# Changing an antibody Fv against a bacterial DUF2237 protein

The target was a bacterial DUF2237 domain-containing protein: MIKNILGTELLACSYDPMTGAFRDGFCKYSDLDPGLHIVAAKVTEGFLEWNKARGNDLVSPKPQWSFPGLKPGDWWCICMGVWLKSKEAGHPLHLRLESCNEKMLEYVSLETLKAWEYKE

The starting Fv, numbered sequentially along each chain, was: VH: EVQLLESGGGVVQPGGSLRLSCAASGFTIRLSAMNWVRQAPGRGLEWVSAIIPSGGSTYYADSVKGRFTISRDNSKNTLYLQMNSLRAEDTAVYYCAKNSESGLGFIRDNRFSYWGQGTLVTVSS VL: DIVMTQSPLSLPVTPGEPASISCRSSQSLLPRPPFNLLDWYLQKPGQSPQLLIYLASNRASGVPDRFSGSGSGTDFTLKISRVEAEDVGVYYCMQSGQFPFTFGQGTRLEIK

Predicted structure:
Amino acid sequence: MIKNILGTELLACSYDPMTGAFRDGFCKYSDLDPGLHIVAAKVTEGFLEWNKARGNDLVSPKPQWSFPGLKPGDWWCICMGVWLKSKEAGHPLHLRLESCNEKMLEYVSLETLKAWEYKE
Amino acid sequence: EVQLLESGGGVVQPGGSLRLSCAASGFTIRLSAMNWVRQAPGRGLEWVSAIIPSGGSTYYADSVKGRFTISRDNSKNTLYLQMNSLRAEDTAVYYCAKNSESGLGFIRDNRFSYWGQGTLVTVSS
Amino acid sequence: DIVMTQSPLSLPVTPGEPASISCRSSQSLLPRPPFNLLDWYLQKPGQSPQLLIYLASNRASGVPDRFSGSGSGTDFTLKISRVEAEDVGVYYCMQSGQFPFTFGQGTRLEIK
Repeated sequence: MIKNILGTELLACSYDPMTGAFRDGFCKYSDLDPGLHIVAAKVTEGFLEWNKARGNDLVSPKPQWSFPGLKPGDWWCICMGVWLKSKEAGHPLHLRLESCNEKMLEYVSLETLKAWEYKE
Repeated sequence: EVQLLESGGGVVQPGGSLRLSCAASGFTIRLSAMNWVRQAPGRGLEWVSAIIPSGGSTYYADSVKGRFTISRDNSKNTLYLQMNSLRAEDTAVYYCAKNSESGLGFIRDNRFSYWGQGTLVTVSS
Repeated sequence: DIVMTQSPLSLPVTPGEPASISCRSSQSLLPRPPFNLLDWYLQKPGQSPQLLIYLASNRASGVPDRFSGSGSGTDFTLKISRVEAEDVGVYYCMQSGQFPFTFGQGTRLEIK
């Protein structure tokens, strides 16, 4: 059983857009994914603009990568490092905790992660 | 700026040991996959070993399995390669290489974006 | 292990003319879309390797647009539209789809 940061079963982050390093909707870990696409986060306009300005265009579709392009409000499995950098840069993203991979706890405390829980 | 600086190469007899170091600056080694790649004199590139940022899993080419050990010290921001039971065919320049974390945010990749200058290991009797 | 086969191994080129280098893998590097997990490196004389093209077709930062990569699955090509003297060196393809990562044998590009 793949676990989330709460110690329960990892839930899907999003099927629409279809996310995950394997495009199966889950923020799964793999030793072959050094980007660590393990953070289930709700993207914002500010985050998307900040990334585009730094050369990381997350808005434009990239069909060769099964990447649909993201809109504000979409859920996506974000790189661990990108999530941390965007938070430091003033563009933090809220999290879907049950879909955040337990591997995130190697980098950030559970207390900090819970503080960023998305609340509808 | 990302920089990688290898050291610890030298001349050693067959059966001997060496420990290579790769001092990293400009990034946190803790968040990066790191690799060793070697090149025998006049030959092509050969991937040797990798260490993964999460969980510390390690991988090796068959030619070095059981003899070489990759490790890192996150507090010193330094990658290591312990080479035991050295053979003549291990003679090479050894490079450390940093995987790009996907700055793209949507793909996984293992491209080697940064390379050190290399350190020469000569195994001869 | 995935075997990577480059051709040609030696490529003499007249300056200003195009060059093309082939790389073939023994297994598909697209076992699961979206990933053509094939990168190209250039090693200039006396230098460390440098990343040139990643994920089959993307130029690394600072790489001139005369370099392009293409291909999918098992067959990949690196093209240089107009070879310049500074392009001399050995070109390697590498698969990073599974451990152990493996390189092609290298293609030595030389000026005629």

Every structure and outcome here was computed rather than measured, so effects on binding are plausible estimates at best.

## Heavy Asn110Val

The first round tried heavy Asn110Val, which ranked lower than the starting design. This CDR-H3 asparagine had hydrogen-bonded to the backbone of target Leu32 while resting against target Pro34. Valine kept the proline contact but had no polar group to make the bond. Other contacts shifted too, but losing the amide was the likeliest cost.

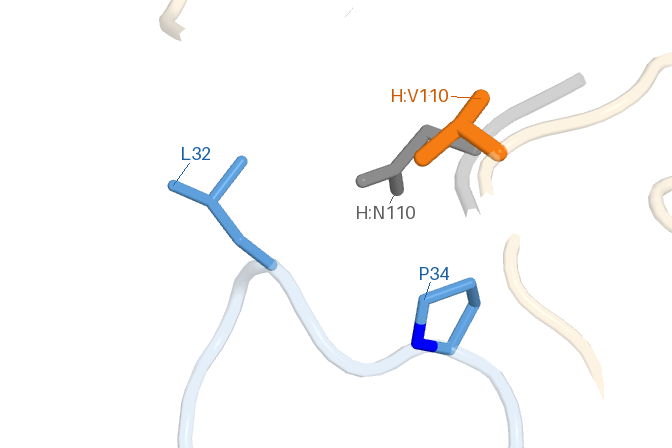
Heavy Asn110Val is shown near target Leu32 and Pro34, with the old side chain gray, the new one orange and the target blue. Dashes in these pictures mark polar contacts in a single prediction; the text goes by what most predictions agree on, which may be fewer bonds.

## Heavy Gly105Leu, light Pro34Glu and light Asn58Phe

Together, heavy Gly105Leu, light Pro34Glu and light Asn58Phe ranked below the incumbent, still the starting design. In CDR-H3, leucine traded glycine's backbone hydrogen bond to target Trp76 for contact with target Trp65. In CDR-L1, proline had lain against target Trp65 and Ser66, whereas glutamate only grazed target Gln64. The CDR-L2 phenylalanine covered target Gln64 and Trp65 more fully than asparagine had, apparently too little compensation. No single change could be blamed.

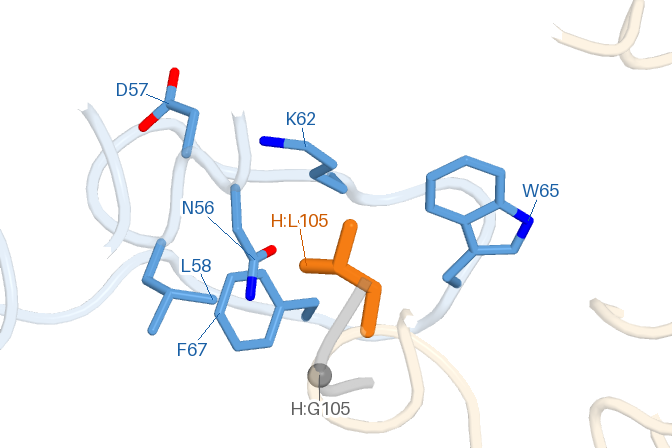
Heavy Gly105Leu appears near target Leu58, Trp65 and Phe67, with the old binder superimposed on the new pose.

## Heavy Tyr59Leu, heavy Phe106Trp and light Arg32Lys

Next came heavy Tyr59Leu, heavy Phe106Trp and light Arg32Lys, and the design ranked far lower. The CDR-H2 tyrosine had both touched and hydrogen-bonded to target Asp31, while leucine found no lasting partner. In CDR-H3, tryptophan kept the backbone bond to target Arg23 and the contacts with target Trp65 and Phe67, but lost target Leu58 and Lys62. The CDR-L1 lysine scarcely reached target Phe22, where arginine had rested. Each change gave something up, so all may have contributed.

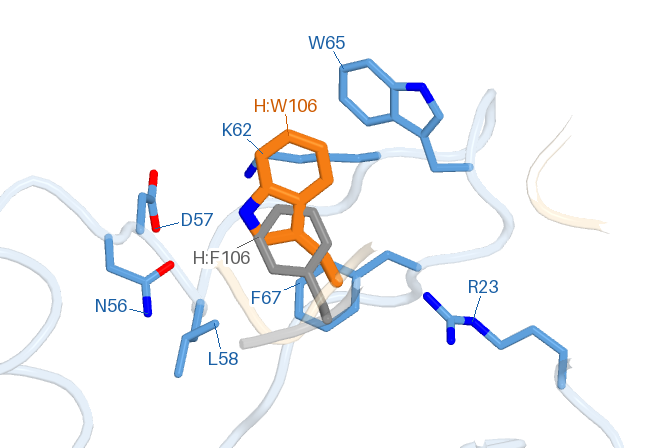
Heavy Phe106Trp is drawn among target Arg23, Leu58, Lys62, Trp65 and Phe67.

## Light Phe35Arg

On its own, light Phe35Arg ranked far lower. This CDR-L1 phenylalanine had only brushed target Ala21 and Trp65, and arginine was equally tentative at target Gln64. Meanwhile, heavy Phe106 lost its backbone bond to target Arg23 and its contact with target Leu58. The ring may therefore have helped position CDR-H3, a job poorly suited to a flexible, charged side chain.

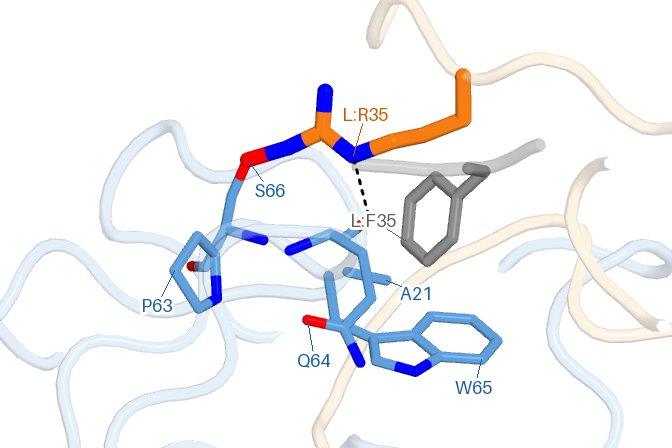
Light Phe35Arg is shown beside target Ala21, Gln64 and Trp65.

## Heavy Gly105Asp

Heavy Gly105Asp ranked higher and became the incumbent. Glycine had offered just a backbone hydrogen bond to target Trp76. Aspartate kept it, added bonds to target Asn56 and the backbone of target Cys79, and settled against target Leu58, Ile78, Cys79 and Val82. A short carboxylate can accept hydrogen bonds from both side-chain and backbone amides, so it probably filled spare room while satisfying the polar groups there.

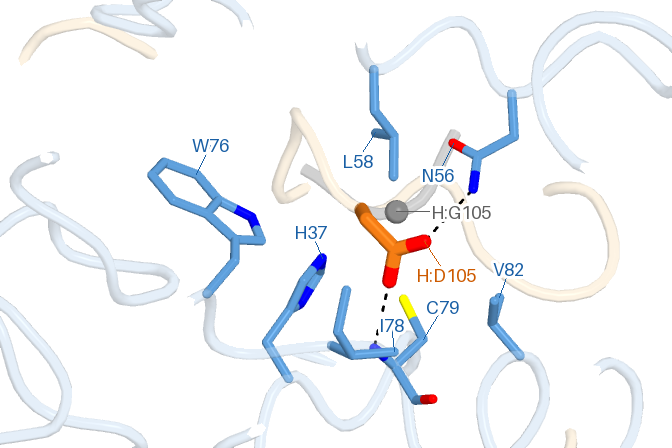
Heavy Gly105Asp sits among target Asn56, Leu58, Trp76, Ile78, Cys79 and Val82.

## Heavy Ile52Leu, Asp105Gly and Arg108Tyr

The combination of heavy Ile52Leu, Asp105Gly and Arg108Tyr ranked lower than the new incumbent. In CDR-H2, leucine touched target Asp31 as isoleucine had. Glycine gave up the aspartate's network, making backbone bonds to target Arg23 and His37 instead. Further along CDR-H3, tyrosine exchanged arginine's contacts with target Ala21, Phe22 and Asp33 for packing and a backbone bond at target Leu32. Removing the aspartate was a plausible cause, though this round did not isolate it.

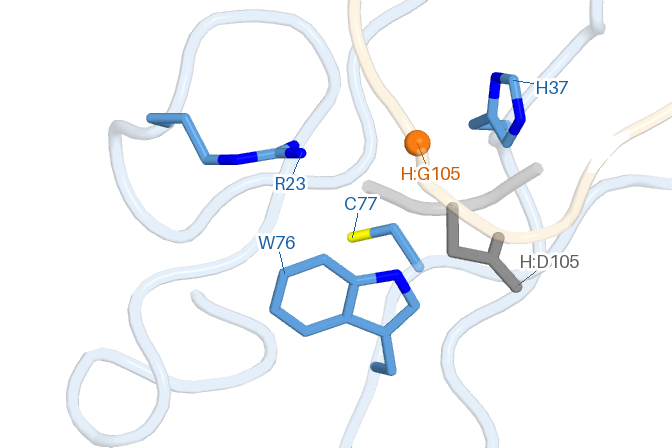
Heavy Asp105Gly appears with target Arg23, His37 and Trp76, the old binder overlaid on the new pose.

## Heavy Ser54Tyr

With heavy Ser54Tyr, the design ranked lower. The small CDR-H2 serine had bonded to target Glu106 through its side chain and to target Tyr29 and Tyr107 through its backbone. Tyrosine merely leaned on target Tyr107. Its neighbours, heavy Pro53 and Gly55, lost backbone bonds as well, suggesting that the bulky ring displaced a closely fitted turn.

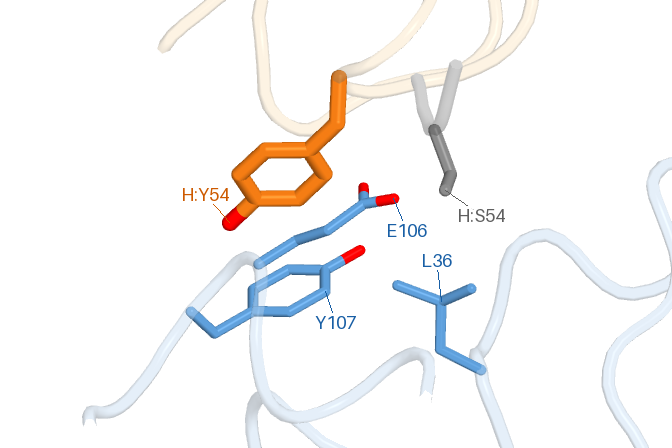
Heavy Ser54Tyr is shown near target Leu36, Glu106 and Tyr107, with the old binder aligned to the new pose.

## Heavy Ile52Val

Heavy Ile52Val ranked higher and was carried forward. Both side chains lay against target Asp31, so the local contact did not explain the gain. Elsewhere, light Pro33 picked up target Ala21, Phe22 and Arg23, while light Arg32 left target Phe22 and light Pro34 left target Trp65. Trimming one carbon may have let the Fv sit a little differently.

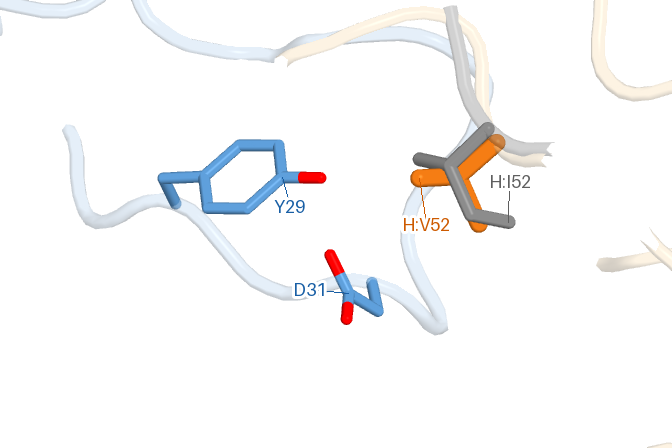
Heavy Ile52Val is drawn beside target Tyr29 and Asp31.

## Heavy Ile107Asp

The change heavy Ile107Asp ranked below the incumbent. Like isoleucine, aspartate at this CDR-H3 position made a backbone bond to target His37 and touched target Trp65. Placing a charge against that indole may have carried a desolvation cost. A new salt bridge between heavy Glu101 and target Lys85 did not rescue the design.

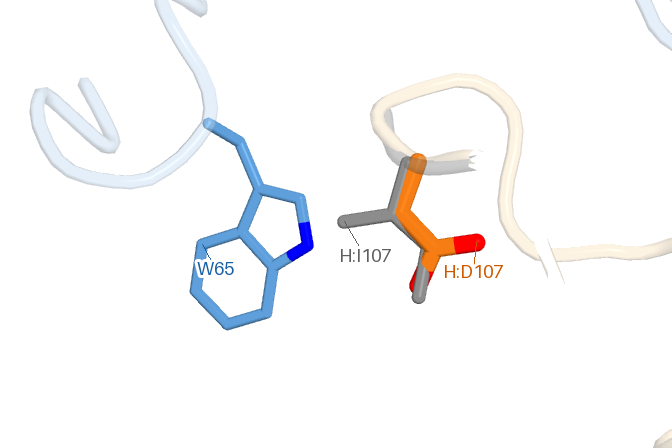
Heavy Ile107Asp is shown against target Trp65.

## Heavy Ile107Thr

Heavy Ile107Thr ranked about level with the incumbent, so isoleucine stayed. Threonine preserved both the backbone bond to target His37 and the contact with target Trp65. Being uncharged and beta-branched, it probably mimicked isoleucine better than aspartate did.

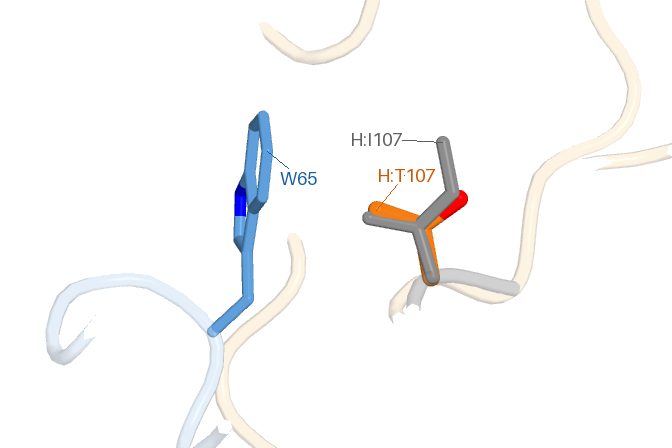
Heavy Ile107Thr appears next to target Trp65.

## Heavy Ser54Ala, Gly103Asn and Leu104Thr

A round combining heavy Ser54Ala, Gly103Asn and Leu104Thr ranked higher, and all three entered the incumbent. Alanine gave up serine's bond to target Glu106 but stayed against target Tyr29 and made a backbone bond to it. In CDR-H3, asparagine settled on target Asn56, which glycine had only skimmed. Threonine dropped leucine's contact with that same residue while keeping the backbone bond to target His37. With losses offsetting gains, the contacts gave no clear explanation, and the credit belonged to the set.

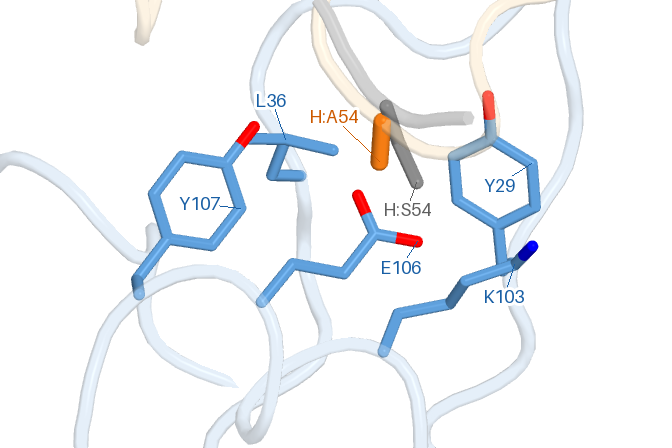
Heavy Ser54Ala is drawn with target Tyr29, Leu36, Lys103, Glu106 and Tyr107.

## Heavy Phe106Thr

Heavy Phe106Thr left the ranking essentially unchanged and was not kept. Threonine retained the backbone bond to target Arg23 and the contact with target Phe67, but no longer reached target Leu58, Lys62 or Trp65. The backbone may have mattered more here than the ring, which also cautioned against blaming the earlier tryptophan combination on lost packing at this position.

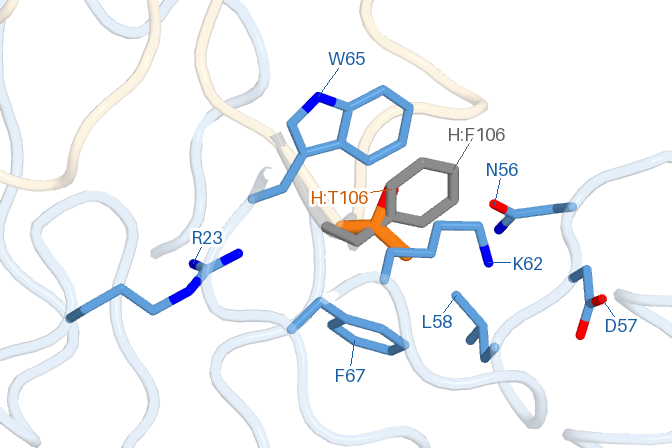
Heavy Phe106Thr is shown among target Arg23, Leu58, Lys62, Trp65 and Phe67.

## Heavy Ala54Leu, heavy Ile107Pro and light Phe99Leu

The design carrying heavy Ala54Leu, heavy Ile107Pro and light Phe99Leu ranked far lower. Previously, the alanine had engaged target Tyr29, the isoleucine target His37 and Trp65, and the CDR-L3 phenylalanine target Asp31 and Leu32. The new Fv could not be placed reliably on the target, leaving no contacts to compare. Crowding in CDR-H2, a proline-constrained CDR-H3 and the loss of an aromatic surface were all possible causes.

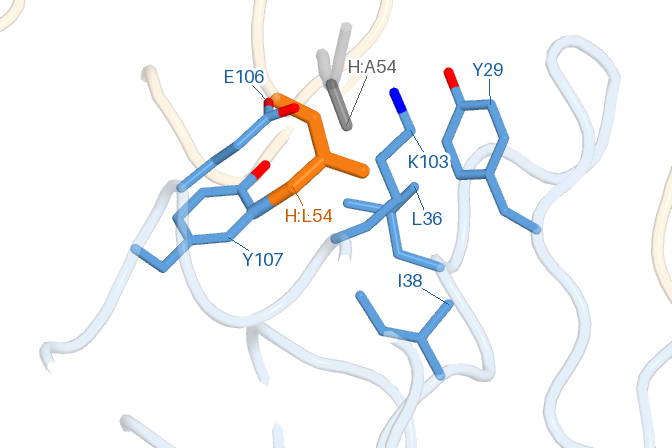
Heavy Ala54Leu is drawn with target Tyr29, Leu36, Ile38, Lys103, Glu106 and Tyr107.

## Heavy Ala54Leu

Tried alone, heavy Ala54Leu also ranked far lower. Leucine reached beyond target Tyr29 to target Leu36, Lys103, Glu106 and Tyr107, but lost alanine's backbone bond to target Tyr29. In CDR-H1, heavy Arg30 lost a bond to the backbone of target Tyr107, and heavy Leu31 left target Met80 and Gly81. As with tyrosine here, the extra bulk seemed to disturb the surrounding fit, even though leucine itself touched more of the target.

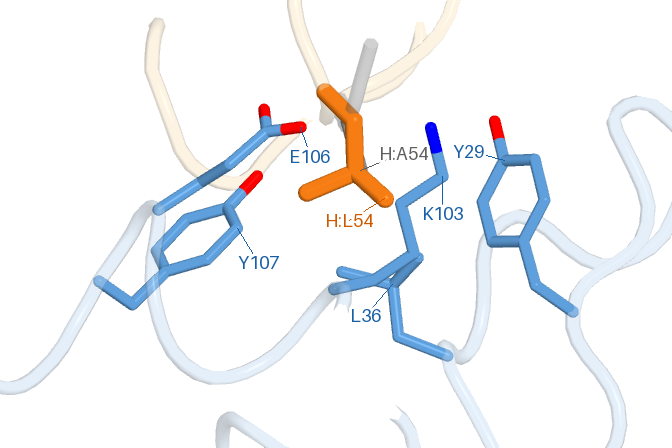
Heavy Ala54Leu appears among target Tyr29, Leu36, Lys103, Glu106 and Tyr107.

## Heavy Ala33Pro

Heavy Ala33Pro ranked far below the incumbent. Either residue at this CDR-H1 position touched target Pro34, although heavy Pro53 lost its own contact there and heavy Ala54 gained a backbone bond to target Tyr107. Such small shifts hardly explained so large a drop. Proline's rigid ring and missing amide hydrogen may have strained the binder's backbone.

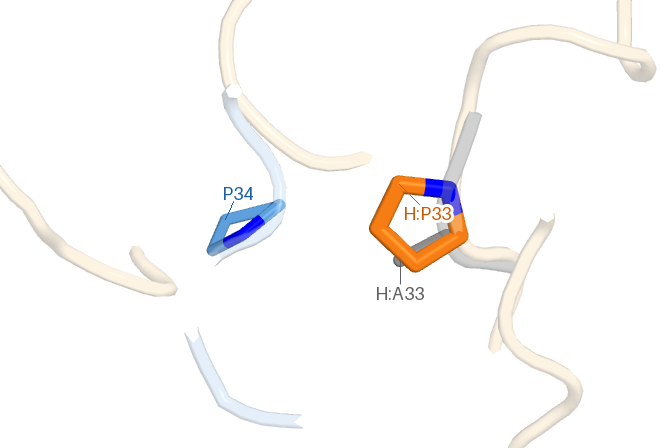
Heavy Ala33Pro is shown beside target Pro34.

## Heavy Asp105Gly

The reversion heavy Asp105Gly ranked lower, so aspartate remained. Glycine made only a backbone bond to target His37, which heavy Thr104 lost. Gone were the bonds to target Asn56, Trp76 and Cys79 and the packing against target Leu58, Ile78, Cys79 and Val82. This isolated change supported the view that aspartate still contributed after its neighbours had been replaced.

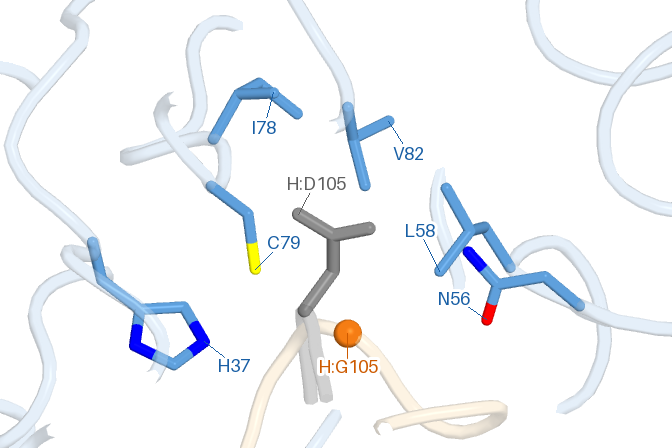
Heavy Asp105Gly is drawn with target His37, Asn56, Leu58, Ile78, Cys79 and Val82.

## Heavy Ile52Val, Ser54Ala, Gly103Asn, Leu104Thr and Gly105Asp together

The best design carried these five heavy-chain changes and the original light chain. It ranked far higher than the start, with a confidently predicted interface.

Its sequence was: VH: EVQLLESGGGVVQPGGSLRLSCAASGFTIRLSAMNWVRQAPGRGLEWVSAIVPAGGSTYYADSVKGRFTISRDNSKNTLYLQMNSLRAEDTAVYYCAKNSESNTDFIRDNRFSYWGQGTLVTVSS VL: DIVMTQSPLSLPVTPGEPASISCRSSQSLLPRPPFNLLDWYLQKPGQSPQLLIYLASNRASGVPDRFSGSGSGTDFTLKISRVEAEDVGVYYCMQSGQFPFTFGQGTRLEIK

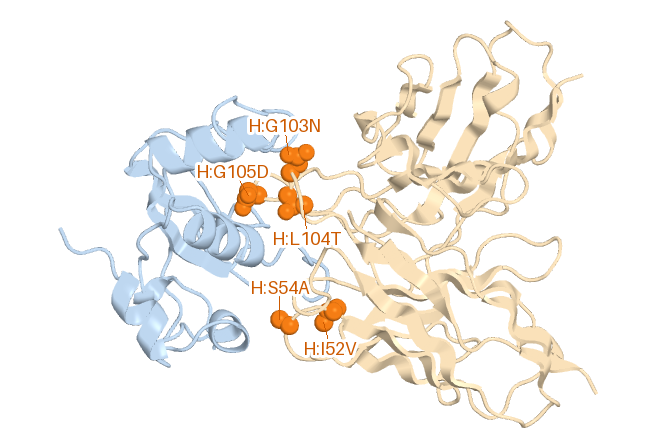
The whole final complex shows the target in pale blue and the binder in pale orange, with side chains that differ from the start as orange spheres.

In CDR-H3, the predictions most clearly favored aspartate at heavy 105, bonding to target Asn56 and the backbone of target Cys79. They also favored asparagine at heavy 110 for the backbone of target Leu32, and an uncharged, branched residue at heavy 107 beside target Trp65. Heavy 106 accepted phenylalanine or threonine, both keeping the backbone bond to target Arg23.

In CDR-H2, they favored compact residues: valine at heavy 52 against target Asp31, and alanine or serine at heavy 54 against target Tyr29. The aromatic heavy Tyr59 and light Phe99 also met target Asp31, though neither was tested alone.

The changes to avoid, by these predictions, were bulk at heavy 54, proline at heavy 33, aspartate at heavy 107 and arginine in place of light Phe35.